# A nanobody against the sheet and acidic loop of a BON domain

This site, on a BON domain-containing protein from Paraburkholderia, posed a mixed chemical problem. Aromatic and aliphatic side chains lay beside a run of acidic residues, and burying a carboxylate is costly unless something replaces the water around it.

Target sequence: MNLRNKALTGVFAVLLSSSVLAQTAAPAAPTKEQVHAQMKADKAANKAFSKTVWQAVYKTKGLEDTDIAVFSEARTGKVILAGMIMDASQEQIAQDAAAKVPGVQSVTSKLTVYEAH

Starting nanobody: EVQLVESGGGVVQPGGSLRLSCAASGFTISRNGMLWYRQAAGIERELIARIGSSGSTDYVDSVKGRFTISRDNSENTMYLQMNSLRAEDTGLYYCAKFHSNYDTYEVDLIWGQGTLVTVSS

Folding the sequences together gives this model.
Amino acid sequence: MNLRNKALTGVFAVLLSSSVLAQTAAPAAPTKEQVHAQMKADKAANKAFSKTVWQAVYKTKGLEDTDIAVFSEARTGKVILAGMIMDASQEQIAQDAAAKVPGVQSVTSKLTVYEAH
Amino acid sequence: EVQLVESGGGVVQPGGSLRLSCAASGFTISRNGMLWYRQAAGIERELIARIGSSGSTDYVDSVKGRFTISRDNSENTMYLQMNSLRAEDTGLYYCAKFHSNYDTYEVDLIWGQGTLVTVSS
């Protein structure tokens, strides 16, 4: 499910009550501007979440010599690790470091081992 | 926006030395792994040296002991010191860094345009 569908299918609860009780109007369907703003906010949230995960990975002992990029979806907690590691054992270390970050629900590795020798 | 510009190539005698520079803009080299590749005529680019974000270095066997990769974080520039040059070191030398593609969730390389090194008598 992509972030557009969540924004487009957002429905505020409609409280149906007698004419003298406080009522909340049904929210209007989002405009094109509101959909665009939500998509922009989602991209910003993903970038911030990716930065948080990246910082945790970057600070992890044993990963000092790696070049790891972090991609994520903040709403789902999905994380993808990509880039280059120097030794195969660093893959598990990086995945464990990412998994400890609050909000991370899954970690997928696309890491490759650097081959210079 | 990210750019790498190599310089310092030239013609040198066997046994001579050159220092290549890779000036970076649009990112900070101190937090990025950086790479040197070379391409001889008729051959694919080959990775020859790497410096990690921690400052750790790695070299292919053919250049170990002769080439030294380094960086100056205050000038945002990576270097390759090449000593004891041989005819087989002739080629285009490229610096590179990893680039994250947030649309495809992939990492690829951004390259400089290269600097030519010719080792001949």

All structures and outcomes here came from computation, and no affinity was measured. Numbering is sequential along each chain, without an antibody scheme. Mutations were always in the binder, and each step was compared with the working design, the best so far.

## CDR2 and the CDR3 contact with the sheet

The first step was Ser54→Tyr/Tyr105→Met. Ser54 had touched target Glu64 and hydrogen-bonded to its backbone; Tyr105 had rested on target Phe71 and Ile80, with a backbone hydrogen bond to target Lys110. Predicted affinity rose, and this became the working design. Tyr54 met target Tyr58, while Met105 covered target Phe71, Ser72 and Ile80. Binder Tyr102 also reached target Lys47, and binder Asp103 paired with target Lys43. Neither mutation could be credited alone.

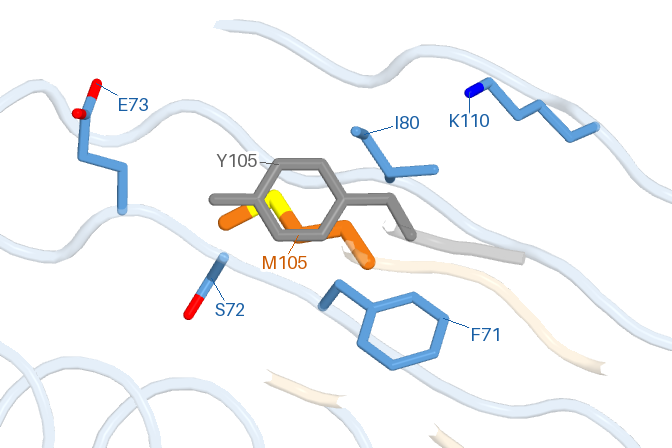
Tyr105→Met near target Phe71, Ser72 and Ile80, with the old side chain gray, the new one orange and target residues blue. Here and below, any dashes link polar atoms that lie close in one sampled model; a bond that most other predictions lack is treated as absent in the text.

Tyr54→Ile/Ser100→Ile replaced residues lying against target Tyr58 and Phe71, respectively. In short, the prediction was far worse. No reliable complex emerged, so contacts could not explain the loss.

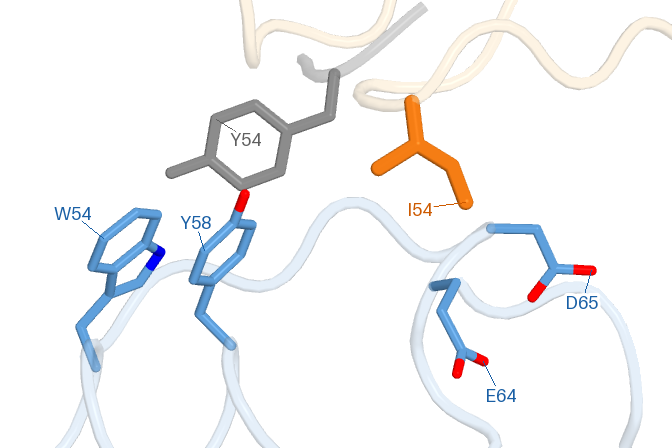
Tyr54→Ile near target Trp54, Tyr58 and Glu64.

Ser56→Arg/Asp58→Thr changed CDR2 residues touching target Asp65 and Tyr114, respectively. The variant likely bound on par with the working design and was not kept. Arg56 stayed against target Asp65 without forming a salt bridge, and Thr58 met target Met86. Binder Ser53 lost its hydrogen bonds to target Asp67 while binder Leu35 reached target Tyr114, so gains and losses may have cancelled.

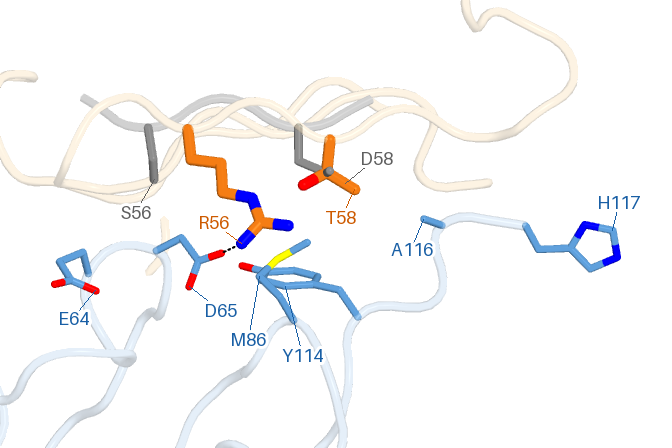
Ser56→Arg/Asp58→Thr near target Asp65, Met86 and Tyr114.

Tyr102→Leu removed a CDR3 ring that lay against target Lys47 and Phe71. Versus the working design, this was predicted to be the weaker binder. Leu102 contacted target Phe71, Ser72, Glu73 and Ile80, but the nanobody shifted, breaking the salt bridge from its Arg50 to target Asp67. Local gains apparently came at the expense of CDR2.

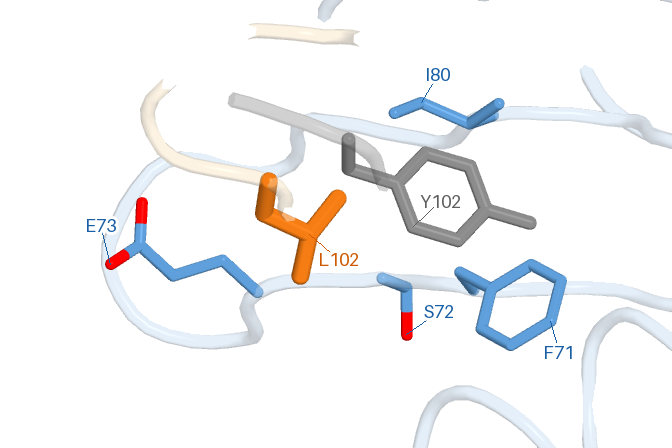
Tyr102→Leu near target Phe71, Glu73 and Ile80, with the binders superimposed.

Glu106→Ser/Val107→Glu moved a negative charge along CDR3. Glu106 had only grazed target Phe71, whereas Val107 sat on target Phe71 and Ala82. The variant performed far worse in the modelling, with no dependable placement. Forcing a carboxylate onto a nonpolar patch was a plausible cause, though the mutations were not separated.

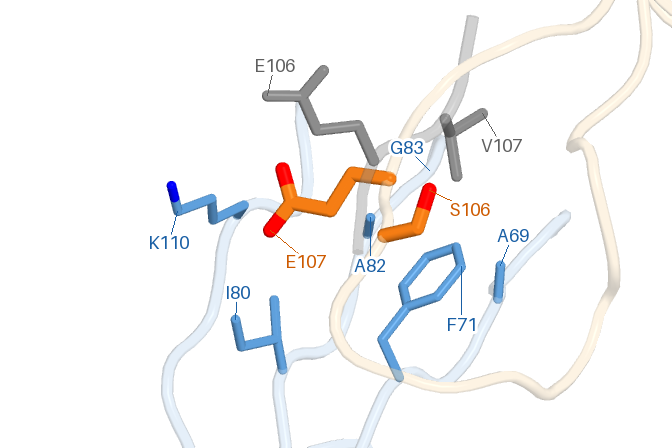
Glu106→Ser/Val107→Glu near target Phe71, Ile80 and Ala82.

## Around target Asp67 and Phe71

Arg50→Gln removed the CDR2 side chain that formed a salt bridge with target Asp67 and hydrogen-bonded to the backbone of target Asp65. Predicted affinity fell steeply, and the binding geometry became uncertain. Glutamine can donate hydrogen bonds but is shorter and neutral, suggesting that arginine's charge, reach or both mattered.

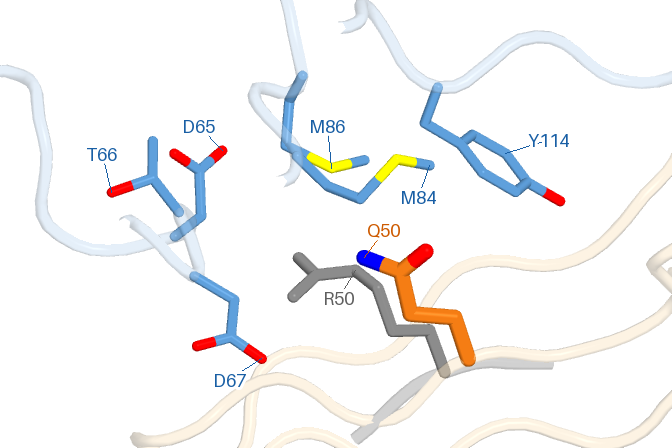
Arg50→Gln near target Asp65, Thr66 and Asp67.

In Gly33→Phe/Asp58→Met, the CDR1 glycine had scarcely reached target Asp67, and the aspartate had leaned on target Tyr114. The computed verdict, in a word, was worse. Phe33 pressed against target Asp67 and Met84, and Met58 against target Met86 and Tyr114. Target Asp67 lost its salt bridge with binder Arg50 and its hydrogen bonds with binder Ser53, perhaps because the ring crowded out polar partners.

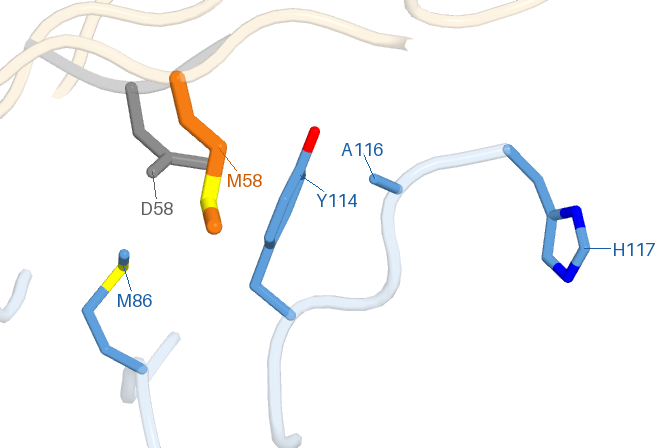
Asp58→Met near target Met86 and Tyr114.

Arg50→His/Met105→Tyr altered the partner of target Asp65 and Asp67 along with the methionine on target Phe71, Ser72 and Ile80. Binding was predicted to be looser. His50 hydrogen-bonded to target Asp67 and touched target Met84, while Tyr105 lay on target Phe71 and Ile80. A mostly neutral histidine may have only partly replaced the salt bridge, although the tyrosine could also have contributed.

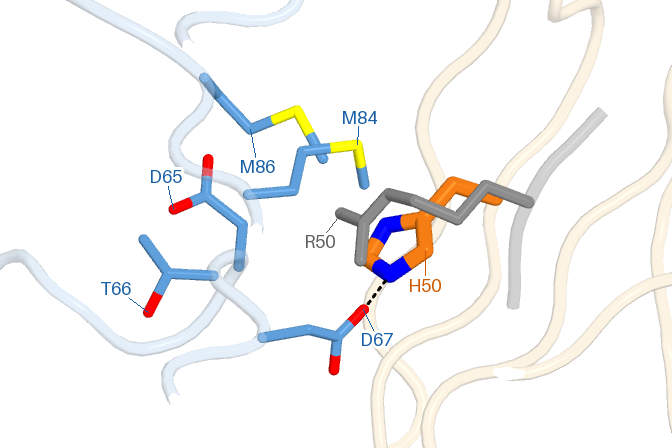
Arg50→His near target Asp65, Asp67 and Met84.

Met105→Pro changed only the residue covering target Phe71, Ser72 and Ile80. This was a much weaker binder in the prediction, with no trustworthy arrangement of the chains. Proline has little reach and restricts the backbone, so it may have both removed packing and distorted CDR3.

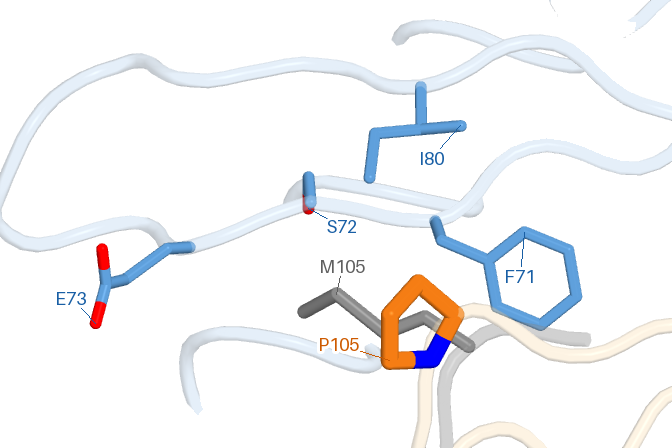
Met105→Pro near target Phe71, Ser72 and Ile80.

Arg50→Leu/Asp103→Arg replaced the salt-bridge partners of target Asp67 and Lys43, respectively. The modelled variant performed far worse and could not be placed with confidence. Leucine offers a carboxylate no polar partner, and arginine might repel the lysine; either could have hurt.

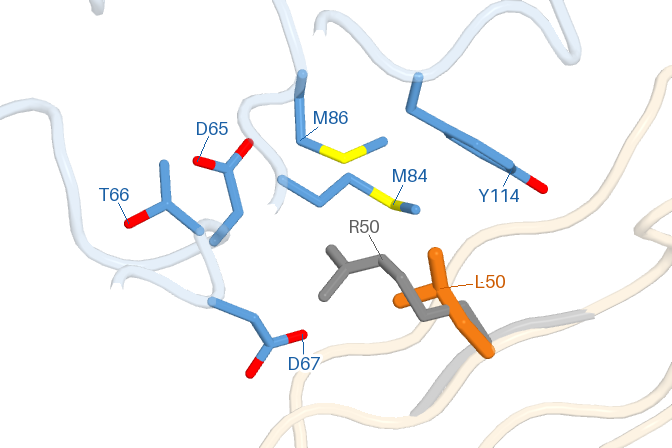
Arg50→Leu near target Asp65 and Asp67, with the binders superimposed.

Tyr54→Ser/Met105→Pro exchanged the ring on target Tyr58 and the methionine on the target Phe71 patch. Expected affinity dropped sharply, leaving no convincing complex. Proline alone had done likewise, so this said little about serine.

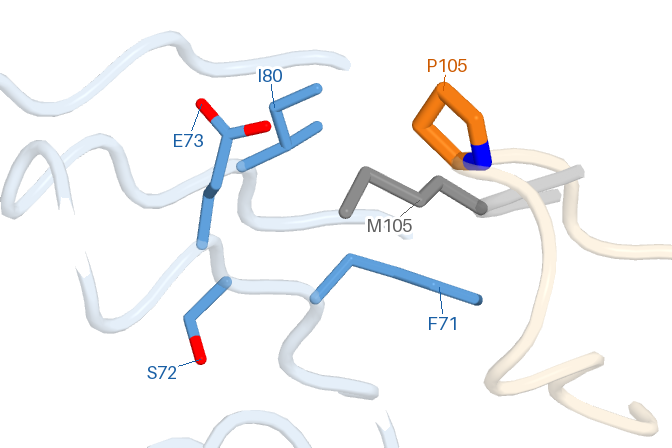
Met105→Pro beside target Phe71, Glu73 and Ile80.

## The flank at target Met84, Met86 and Tyr114

Tyr59→Ile changed a CDR2 residue with no persistent target contact. The prediction was essentially neutral, and Tyr59 stayed. Isoleucine did not engage the target either, which probably explained the indifference, though binder Asp58 lost touch with target Tyr114.

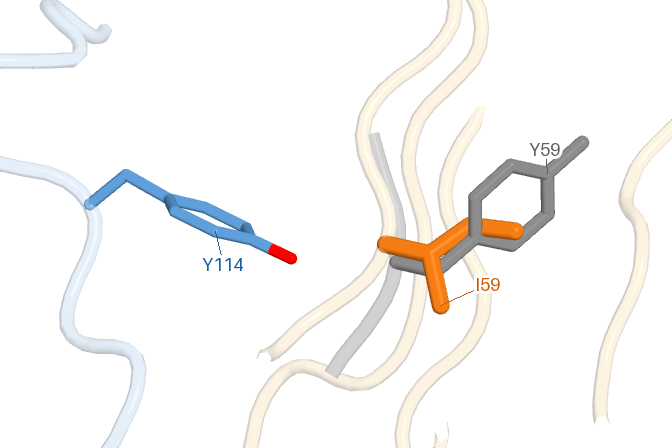
Tyr59→Ile, shown with target Tyr114.

In Asp58→Met/Phe98→His, the aspartate had touched target Tyr114, and the CDR3 phenylalanine had lain across target Asp67 and Met84. Computed binding was far looser, with no well-defined orientation. Met58 had appeared earlier in an ordered complex, so suspicion fell on the more polar ring at 98, without proof.

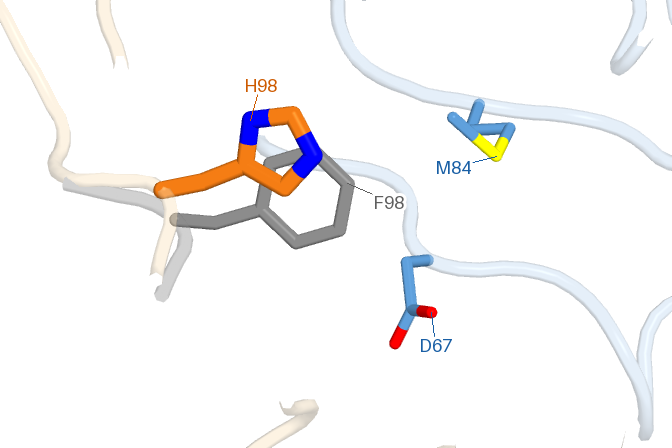
Phe98→His near target Asp67 and Met84, with the binders superimposed.

Asp58→Tyr put an aromatic ring in place of the carboxylate beside target Tyr114. It was predicted to be the stronger binder and became the working design. Binder Tyr58 settled on target Met86, the nanobody shifted, and its Phe98 reached target Gly83. Aromatic packing against methionine may have outweighed the loss of binder Ser53's hydrogen bonds and binder Asp103's salt bridge.

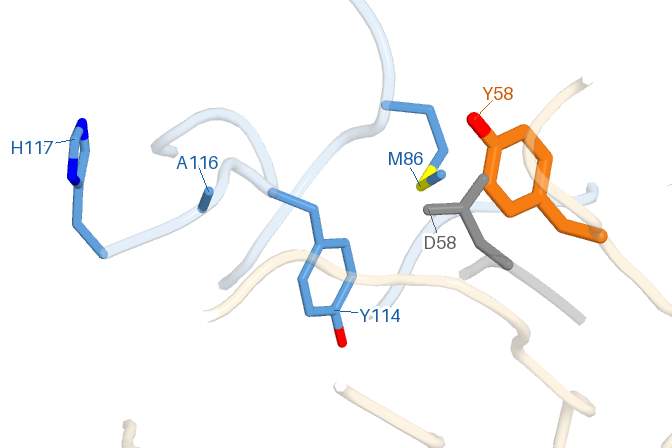
Asp58→Tyr near target Met86 and Tyr114.

## The acidic loop and the neighbouring strand

Gly33→Asn/Ser53→Arg enlarged two small residues: the glycine just brushed target Asp67, and the serine now lacked a stable contact. The variant performed better in the prediction, and both mutations were carried forward. Asn33 hydrogen-bonded to target Asp67, Arg53 lay against target Tyr58, and both bonded to the backbone of target Thr66. Binder Tyr102 gained a hydrogen bond to the backbone of target Asn46, while binder Tyr54 gave up its packing on target Tyr58. Together, the mutations probably satisfied the loop's polar groups more fully.

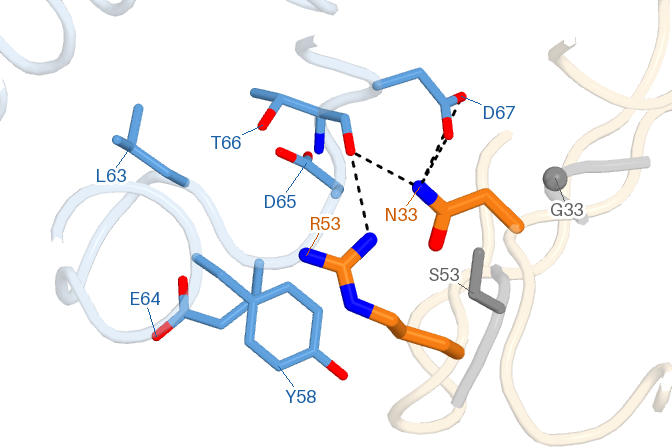
Gly33→Asn/Ser53→Arg near target Tyr58, Thr66 and Asp67.

Tyr54→Ser removed a side chain that by now hydrogen-bonded to target Tyr58 and touched target Glu64. Predicted affinity stayed about where it was, and tyrosine was retained. Ser54 formed hydrogen bonds with target Asp65, whose backbone binder Asn33 also engaged, apparently a fair exchange in this background.

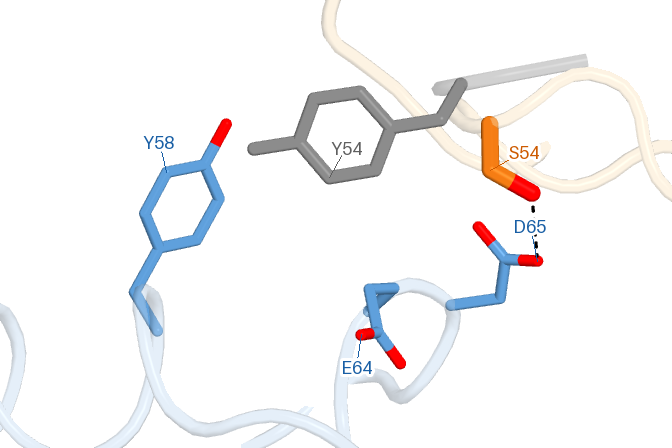
Tyr54→Ser near target Tyr58, Glu64 and Asp65.

Asn33→Lys/Ser100→Ile replaced the amide bonded to target Thr66 and Asp67 and a serine that skimmed target Ala69. Put briefly, the computed result was far worse. Lys33 made a salt bridge with target Asp67, and Ile100 met target Phe71 and Ala82, but the binder moved and its Arg53 lost target Tyr58 and Thr66. Either larger side chain may have displaced CDR2. Both variants containing Ile100 fared badly, though neither isolated it.

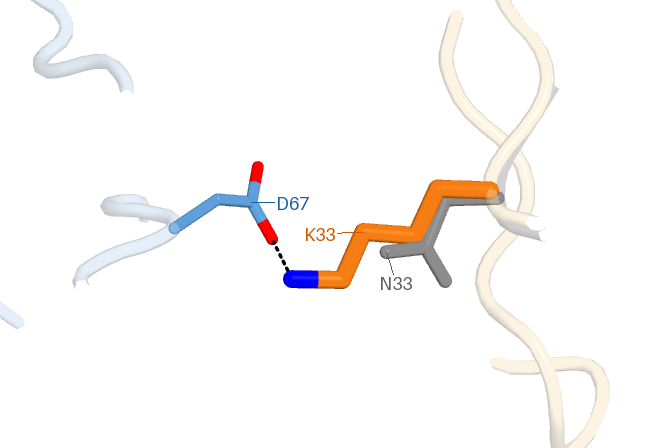
Asn33→Lys beside target Asp67, with the binders superimposed.

Met105→Ile swapped the flexible chain on target Phe71 for a β-branched one. Binding was predicted to be far looser than for the working design. Ile105 hardly reached that ring, the binder shifted, and its Arg53 lost the bond to target Thr66. Since isoleucine is also hydrophobic, shape and reach seemed to matter here.

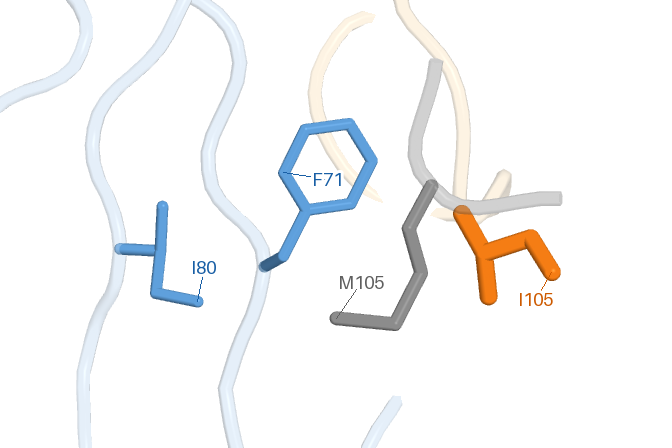
Met105→Ile near target Phe71 and Ile80.

## The whole interface

The best design overall carried Gly33→Asn/Ser53→Arg/Ser54→Tyr/Asp58→Tyr/Tyr105→Met. It ranked far above the start, and its interface was predicted with moderate confidence.

Final sequence: EVQLVESGGGVVQPGGSLRLSCAASGFTISRNNMLWYRQAAGIERELIARIGRYGSTYYVDSVKGRFTISRDNSENTMYLQMNSLRAEDTGLYYCAKFHSNYDTMEVDLIWGQGTLVTVSS

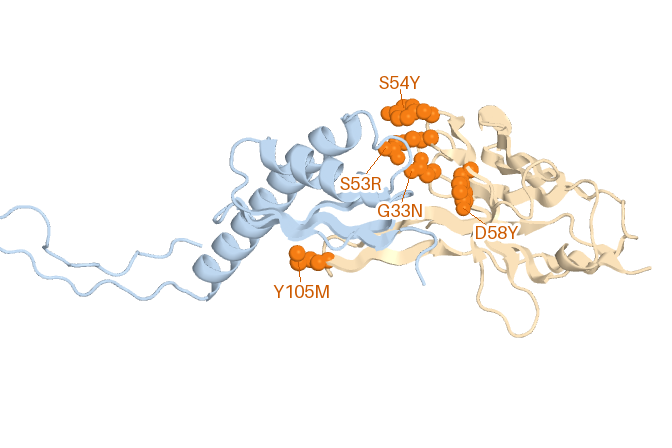
The final complex, with the target pale blue, the binder pale orange and side chains that differ from the start as orange spheres.

At the acidic stretch, the predictions favored well-placed polar partners: binder Arg50 for the salt bridge to target Asp67, and binder Asn33 and Arg53, tested as a pair, for the backbone of target Thr66. Binder position 54 then accepted either tyrosine or serine.

On the nonpolar surface, they favored binder Tyr58 against target Met86, binder Phe98 over target Met84, and binder Tyr102, Met105 and Val107 around target Phe71. They argued against replacing binder Arg50, against leucine at 102, and against proline or isoleucine at 105. Paired mutations also cast doubt on large residues at binder position 33, histidine at 98, isoleucine at 100 and a carboxylate at 107. New local contacts did not pay when they came with the loss of the polar anchors at binder Arg50 or Arg53.